The target is a putative acetyltransferase (GNAT) family protein from Nitrososphaerota.

Target sequence: MKVCYDFLNSSYDISKLDFTEEDGTDPLLVDEFAKSKARSYHQNKLSTVRVVKYKDIVVGYFAVSMFSISVEQLATDEKVSVATPLRYPSMLLGQLGVDKKYRGNGIAKEICKFCLGLAQDVGEKVACRYIVLQTNEKRTKLYEDYDFVRSPKKPDNGKIWMYTKLS

Starting minibinder sequence: GMTFTETIREISRRVFRVRRIIADDDDDDDDDPGVRRAHRALKERTARDIRRLAAEYLAENTENVEQFLLLVRGLLFLLLQ

The two are predicted to dock like this:
């Protein structure tokens, strides 16, 4: 399935999409972000929001930003022996949503591939050791297939940090 | 030639095929230096083929280049880890 990405702008309205779970809940606040925060976060450079299009129809979105992950979230063997920084430079995949009607078509997998490439491209110009995200137990398998590793820290209110080291 | 979608699908197929081969070889015998050398050679050959497929696409296409290159870069990352 070919999807195209574009920066959020005034011609796109992701608030009309449904990012809730099948039971109507929004445990990762993906639907809430789309409806109440995405435009202002993009405009104020708090996150870079891209829409995901299939055949010119907006079917999803994702948001990325600069971030620093706490060393406490990382496995012990991730520590840099020549220095002991408490926070490591990273790119946060802060939001990933596919409209309920379009799920099951591999769109989230395409977004993951793109974001891995994006983080590496950014990392050539500004130090970016990890791409990171926060998810829940239900979603972890999706990200493990793209080499994200669960933080050894206990889940915080059902939320799990996941990371992969960029090379 | 191949379309954007056909090219990305073929590259993805090759990356995940290699990842499955390596994962299937992961038992106690996988610490054999010969097995690790064979896996590295397979990854390198596959990466070379992927770069060729990407170059062939880009020789005929000037649209969506940034998206294409970022997808290929992500797929090469997954292969070469």
């Amino acid at each position: 399935m070919k999807v195209c990405y574009d920066f959020l702008n005034s011609s796109y309205d992701i608030s009309k999409l449904d990012f809730t779970e099948e039971d109507g809940t929004d445990p990762l606040l993906v639907d809430e972000f789309a409806k109440s925060k995405a435009r202002s976060y993009h405009q104020n450079k708090l996150s870079t929001v891209r829409v995901v299009k299939y055949k010119d129809i907006v079917v999803g979105y994702f948001a990325v930003s600069m971030f620093s992950i706490s060393v406490e979230q990382l496995a012990t063997d991730e520590k840099v022996s020549v220095a002991t920084p408490l926070r490591y430079p990273s790119m946060l995949l802060g939001q990933l949503g596919v409209d309920k009607k379009y799920r099951g078509n591999g769109i989230a997998k395409e977004i993951c591939k793109f974001c891995l490439g994006l983080a590496q491209d950014v990392g050539e110009k500004v130090a970016c050791r990890y791409i990171v995200l926060q998810t829940n137990e239900k979603r972890t398998k999706l990200y493990e297939d793209y080499d994200f590793v669960r933080s050894p820290k206990k889940p915080d209110n059902g939320k799990i940090w996941m990371y992969t080291k960029l090379s | 030639g191949m379309t954007f979608t056909e090219t990305i699908r073929e590259i993805s197929r090759r990356v995940f095929r290699v990842r499955r081969i390596i994962a299937d070889d992961d038992d106690d015998d996988d610490d054999d230096p010969g097995v690790r050398r064979a896996h590295r050679a397979l990854k390198e050959r596959t990466a070379r083929d992927i770069r060729r497929l990407a170059a062939e696409y880009l020789a005929e296409n000037t649209e969506n280049v940034e998206q294409f290159l970022l997808l290929v870069r992500g797929l090469l990352f997954l292969l070469l880890q």

Every structure and every effect on binding described here is computed rather than measured.

What impact does p.Gln81Tyr have on the binder's grip on the target? Predicted binding strength decreases sharply. Gln81 is the binder's last residue, just beyond helix 3, and it rests against the target's Asp147. With tyrosine there, the complex cannot be modelled with confidence, so there are no new contacts to inspect. A rigid aromatic ring may be hard to accommodate where a slim, flexible amide fits. The starting design remains the running best.

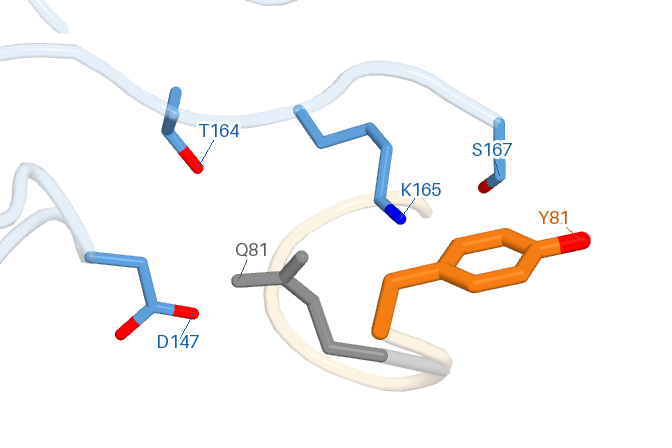
The p.Gln81Tyr mutant laid onto the earlier design's pose near target Asp147, Thr164, Lys165 and Ser167, with the old side chain in gray, the new one in orange and target residues in blue. Each close-up shows one of several predicted models, with close polar atoms joined by dashes; the description keeps to bonds found in a majority of the models.

What is the expected binding outcome of p.Ser12Thr? Binding probably improves. Ser12, in the binder's helix 1, forms a hydrogen bond with the target's Lys113, and threonine keeps that bond. The contacts therefore do not explain the gain, although the added methyl group might steady the hydroxyl or sit against the lysine's hydrocarbon stem. This mutant becomes the running best, and Thr12 is carried forward.

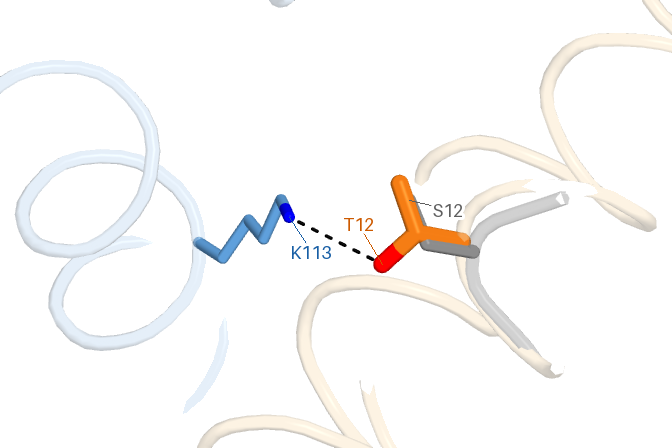
The p.Ser12Thr substitution beside target Lys113.

Does p.Leu71Phe weaken the interaction between binder and target? No, the predicted interaction is essentially unaffected. Leu71, in the binder's helix 3, lies against the target's Lys113 and Phe114. Phenylalanine keeps those partners and also reaches the target's Tyr5 and Glu110, while elsewhere the binder's Thr5 comes into contact with target Lys2. The site appears to have room for a ring, but touching more of the target brings no net benefit. Leu71 stays.

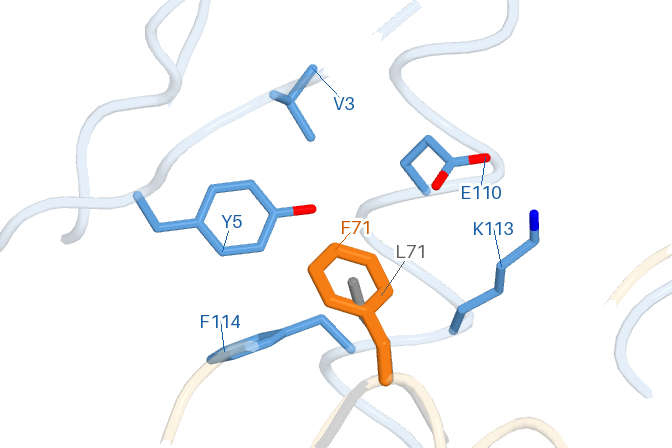
The p.Leu71Phe substitution among target Val3, Tyr5, Glu110, Lys113 and Phe114.

Is the mutant with p.Arg19Tyr and p.Arg73Leu a stronger binder than the running best? No, it is predicted to be far weaker. The binder's Arg19, in helix 1, forms a salt bridge with target Asp147 and a hydrogen bond to the backbone of Asp145. Its Arg73, in helix 3, lies along the target's Gly117, Gln120 and Glu124 and pairs its charge with Asp121 and Glu124.

The mutant yields no reliable model of the complex. Neither tyrosine nor leucine can form a salt bridge, so the loss of positive charge facing these acidic patches is a likely cause, though we cannot say which substitution costs more. Both arginines are kept.

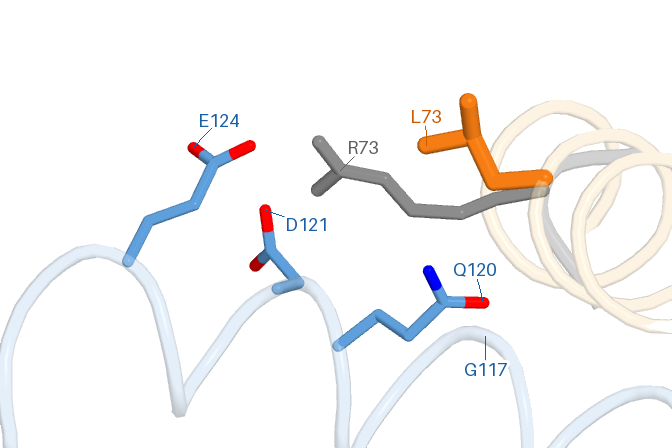
The p.Arg73Leu substitution, with the mutant laid onto the earlier design's pose, near target Gly117, Gln120, Asp121 and Glu124.

How do p.Ile8Glu and p.Phe16Ile together affect binding? Predicted binding strength decreases. Both positions lie in the binder's helix 1. Ile8 only grazes the target's Glu110, and glutamate in its place gains a salt bridge with target Lys113 but brings a negative charge close to that of Glu110. Phe16 leans on the target's Tyr146, whereas the shorter isoleucine finds no lasting partner. The binder's Arg19 also loses its hydrogen bond to the backbone of target Asp145.

Repulsion and lost aromatic packing could each outweigh the new salt bridge, and this mutant does not separate them. Neither substitution is adopted.

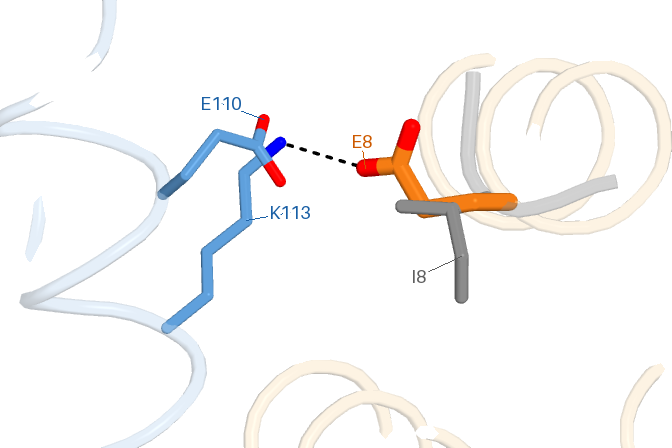
The p.Ile8Glu substitution near target Glu110 and Lys113.

What should we expect from p.Gln81Arg? Binding is probably much diminished. In the running best, the binder's Gln81 both touches target Asp147 and forms a hydrogen bond with it. Arginine still lies against Asp147, now with a salt bridge, and adds a hydrogen bond to target Thr164. These contacts look favorable and do not account for the loss. Since tyrosine also fares badly, one possible reading is that this end of the binder has little tolerance for side chains larger than glutamine. Gln81 is retained.

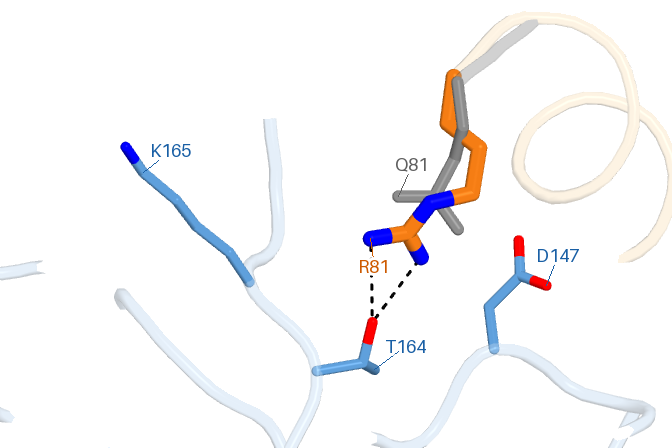
The p.Gln81Arg substitution near target Asp147, Thr164 and Lys165.

Do p.Phe16Glu and p.Phe77Ala weaken the interaction? Yes, they are predicted to weaken it greatly. The binder's Phe16 supplies the contact with target Tyr146, while Phe77, near the end of helix 3, nestles among the target's Leu116, Gln120, Thr164, Lys165 and Leu166. No dependable placement emerges for the mutant. Glutamate puts a charge where a ring meets a ring, and alanine is too small to cover the target's leucines. Lost nonpolar packing is a reasonable explanation, but its share at each site is unknown. The running best is unchanged.

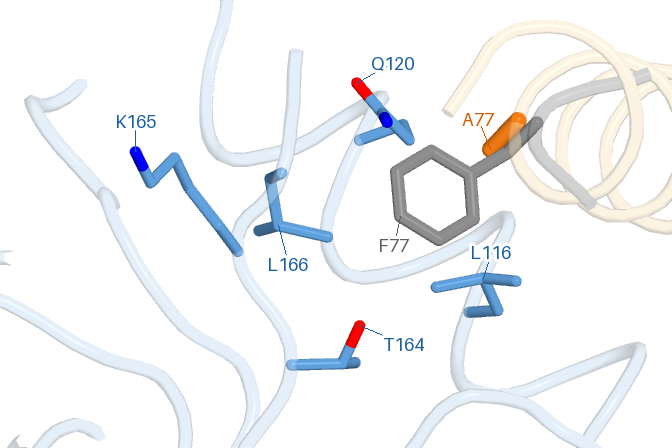
The p.Phe77Ala substitution among target Leu116, Gln120, Thr164, Lys165 and Leu166.

Does the mutant carrying p.Asn64Ala and p.Leu78Val bind more strongly than the running best? No, the prediction is much weaker binding. Asn64, in the loop before the binder's helix 3, just brushes target Cys4. Leu78, in that helix, fits against the target's Leu116, Tyr146 and Asp147. The mutant's position on the target is too uncertain to show what replaces these contacts.

Valine is shorter than leucine and less suited to a helix, so it may fail to fill the site. Yet asparagine often helps shape a loop, and its removal could matter too. Both original residues stay.

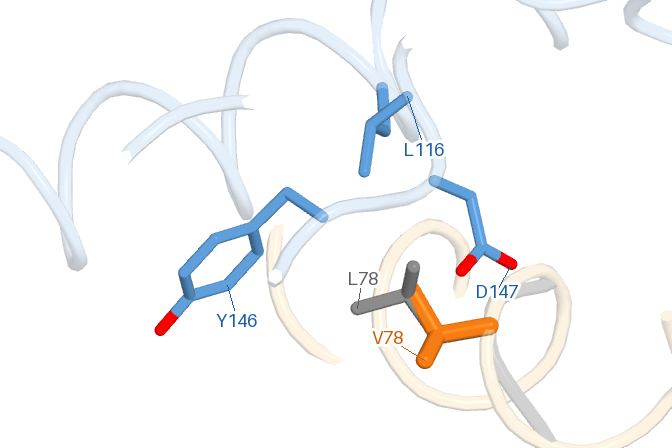
The p.Leu78Val substitution, with the mutant laid onto the earlier design's pose, near target Leu116, Tyr146 and Asp147.

What effect does p.Leu71Ile have on binding? Predicted binding strength increases. Isoleucine at this helix 3 position meets the same target residues as leucine, Lys113 and Phe114, so the contacts alone give no reason for the gain. The two side chains are the same size, but isoleucine branches closer to the backbone and may fit this surface more snugly. As the larger phenylalanine makes no difference, shape seems to matter more here than bulk. Ile71 joins Thr12 in the new running best.

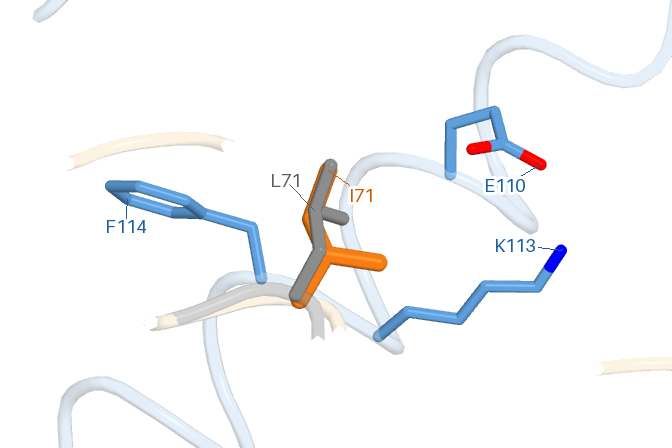
The p.Leu71Ile substitution beside target Glu110, Lys113 and Phe114.

What is the likely outcome of combining p.Arg19His and p.Phe77Glu? Binding probably falls steeply. The binder's Arg19 engages target Asp147 and the backbone of Asp145, and its Phe77 covers target Leu116, Gln120 and Leu166. The mutant gives no trustworthy bound structure. Histidine is shorter than arginine and mostly uncharged at neutral pH, which makes it a poor partner for an aspartate, and glutamate would bring a charge to a largely greasy patch. Either could be responsible, and neither is carried forward.

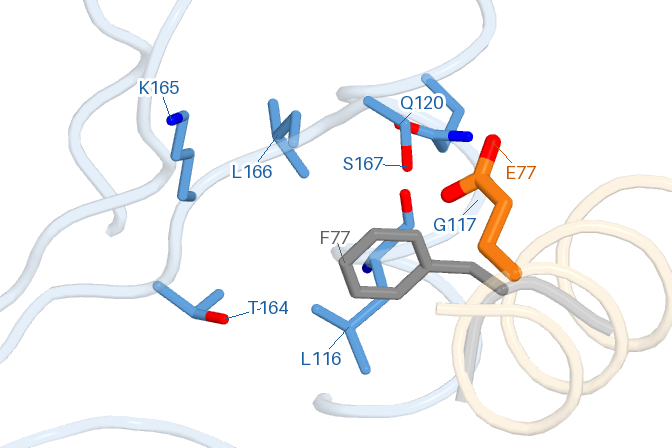
The p.Phe77Glu substitution, with the mutant laid onto the earlier design's pose, near target residues including Leu116, Gln120 and Leu166.

Do p.Ile21Ala and p.Arg40Glu loosen the binder's hold? No, the modelled interaction is about the same. Position 21 is in the binder's helix 1 and position 40 in its helix 2, and neither makes sustained contact with the target before or after the change. That distance from the interface presumably explains why a trimmed side chain and a reversed charge are tolerated together. The running best keeps Ile21 and Arg40.

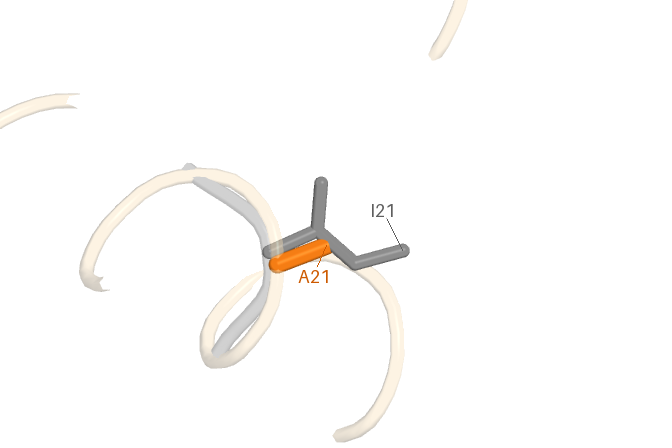
The p.Ile21Ala substitution, with no target residue close enough to be drawn.

Is the p.Phe4Tyr mutant a stronger binder than the running best? No, it is predicted to be about equivalent. Phe4, early in the binder's helix 1, rests on the target's Lys2, and tyrosine does likewise. The ring they share appears to provide the contact, and the added hydroxyl picks up no new partner. Phe4 remains.

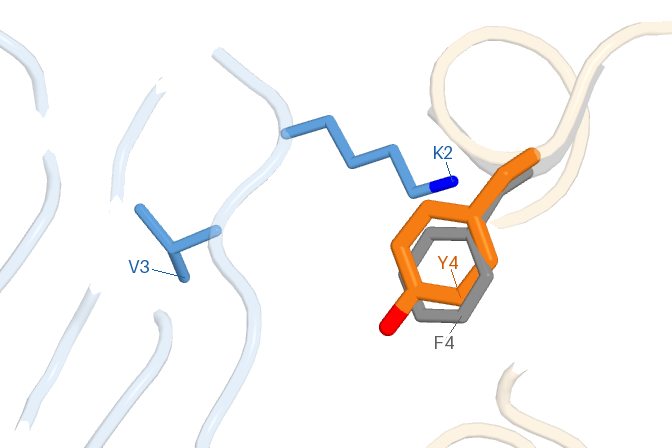
The p.Phe4Tyr substitution beside target Lys2 and Val3.

How does binding respond to p.Phe77Ile? Predicted binding strength drops heavily. The binder's Phe77 spans the target's Leu116, Gln120 and Leu166, but isoleucine touches only Gln120 and loses both leucines. Because this substitution comes alone, it shows that position 77 matters in its own right. Being hydrophobic is apparently not enough, and the site seems to need the reach and broad face of the ring. That reading also fits the paired mutants with alanine or glutamate here. Phe77 is kept.

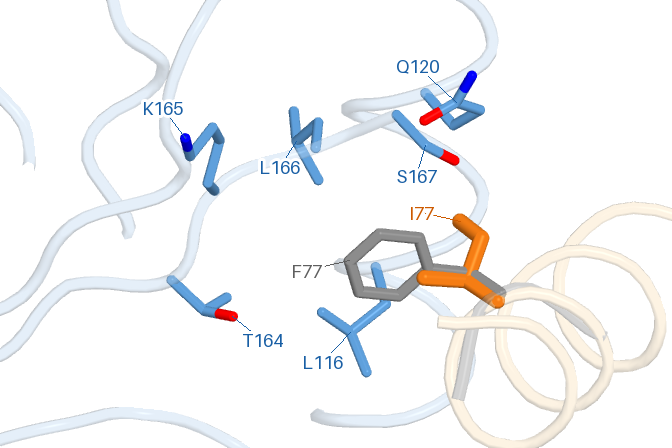
The p.Phe77Ile substitution near target residues including Leu116, Gln120 and Leu166.

What binding outcome is expected for p.Leu70Ala? Binding is probably unchanged. Leu70, in the binder's helix 3, contacts the target's Phe114, Leu118 and Asp121, and alanine retains only Phe114. The lost contacts seem to contribute little, or perhaps alanine's strong preference for helices offsets them. A residue can lie in the interface without being essential to it. With no gain from the substitution, Leu70 stays.

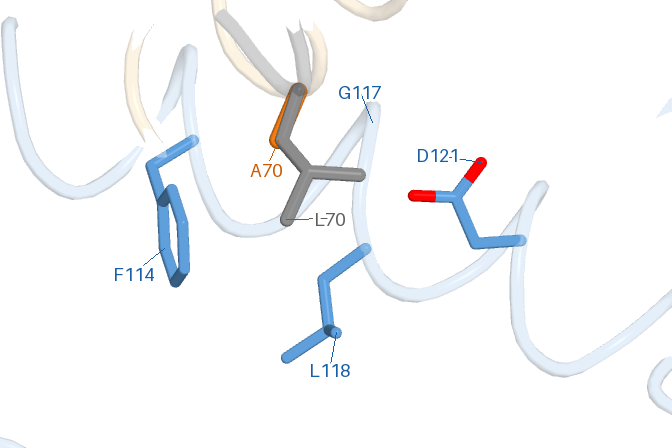
The p.Leu70Ala substitution near target Phe114, Gly117, Leu118 and Asp121.

Do p.Asn61Ala and p.Leu69Arg weaken the interaction? No, it is predicted to tighten. Position 61, in a binder loop, has no persistent target contact as either asparagine or alanine. Leu69, in helix 3, has none either, but arginine there reaches the target's Asp121 and forms a salt bridge. Elsewhere, the binder's Leu70 gains contact with target Gly117, while its Thr12 stops packing against target Lys113 but keeps the hydrogen bond.

Extra positive charge beside an acidic patch is a plausible source of the gain, although a contribution from Ala61 cannot be excluded. Both substitutions enter the running best.

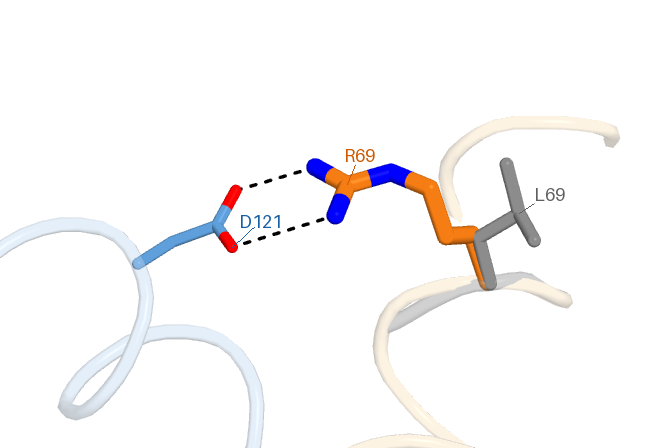
The p.Leu69Arg substitution beside target Asp121.

The best design overall thus carries p.Ser12Thr, p.Asn61Ala, p.Leu69Arg and p.Leu71Ile. Its interface is modelled with confidence, and it is predicted to bind far better than the starting design.

Final sequence: GMTFTETIREITRRVFRVRRIIADDDDDDDDDPGVRRAHRALKERTARDIRRLAAEYLAEATENVEQFRLIVRGLLFLLLQ

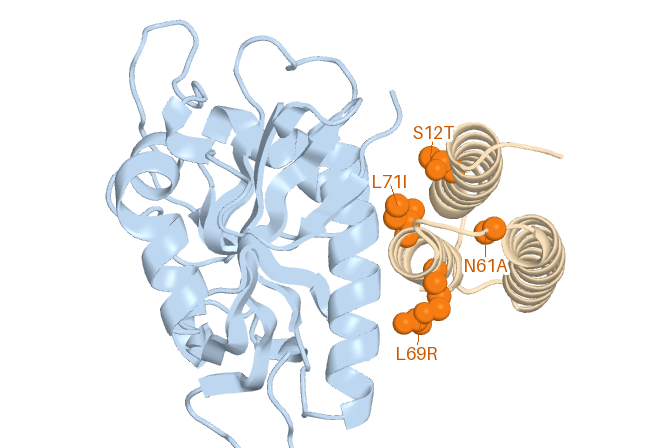
The whole final complex, with the target in pale blue, the binder in pale orange and the side chains that differ from the start as orange spheres.

What, then, does this target want from a binder? The predictions favor a helix 3 that lays nonpolar side chains along the target helix running from Lys113 to Glu124. The clearest requirement is the binder's Phe77, whose ring covers target Leu116 and Leu166. Isoleucine is preferred at binder position 71, against target Lys113 and Phe114, while positions 70 and 4 tolerate alanine and tyrosine respectively. The binder's Phe16 and Leu78, both on target Tyr146, look worth keeping, though they are only tested in paired substitutions. Its Gln67, which forms hydrogen bonds with the backbone of target Val3 and Tyr5, is untested.

Around that packing, the predictions favor threonine at binder position 12 for target Lys113, and glutamine at position 81 for target Asp147. With the same caution about paired substitutions, they also favor arginines facing the target's acidic residues: Arg19 at Asp147, Arg69 at Asp121, and Arg73 at Asp121 and Glu124. They argue against shrinking the side chain at binder position 77, placing tyrosine or arginine at 81, and, less directly, removing those positive charges or putting acidic residues at the nonpolar contacts. An added contact or salt bridge does not by itself ensure better predicted binding.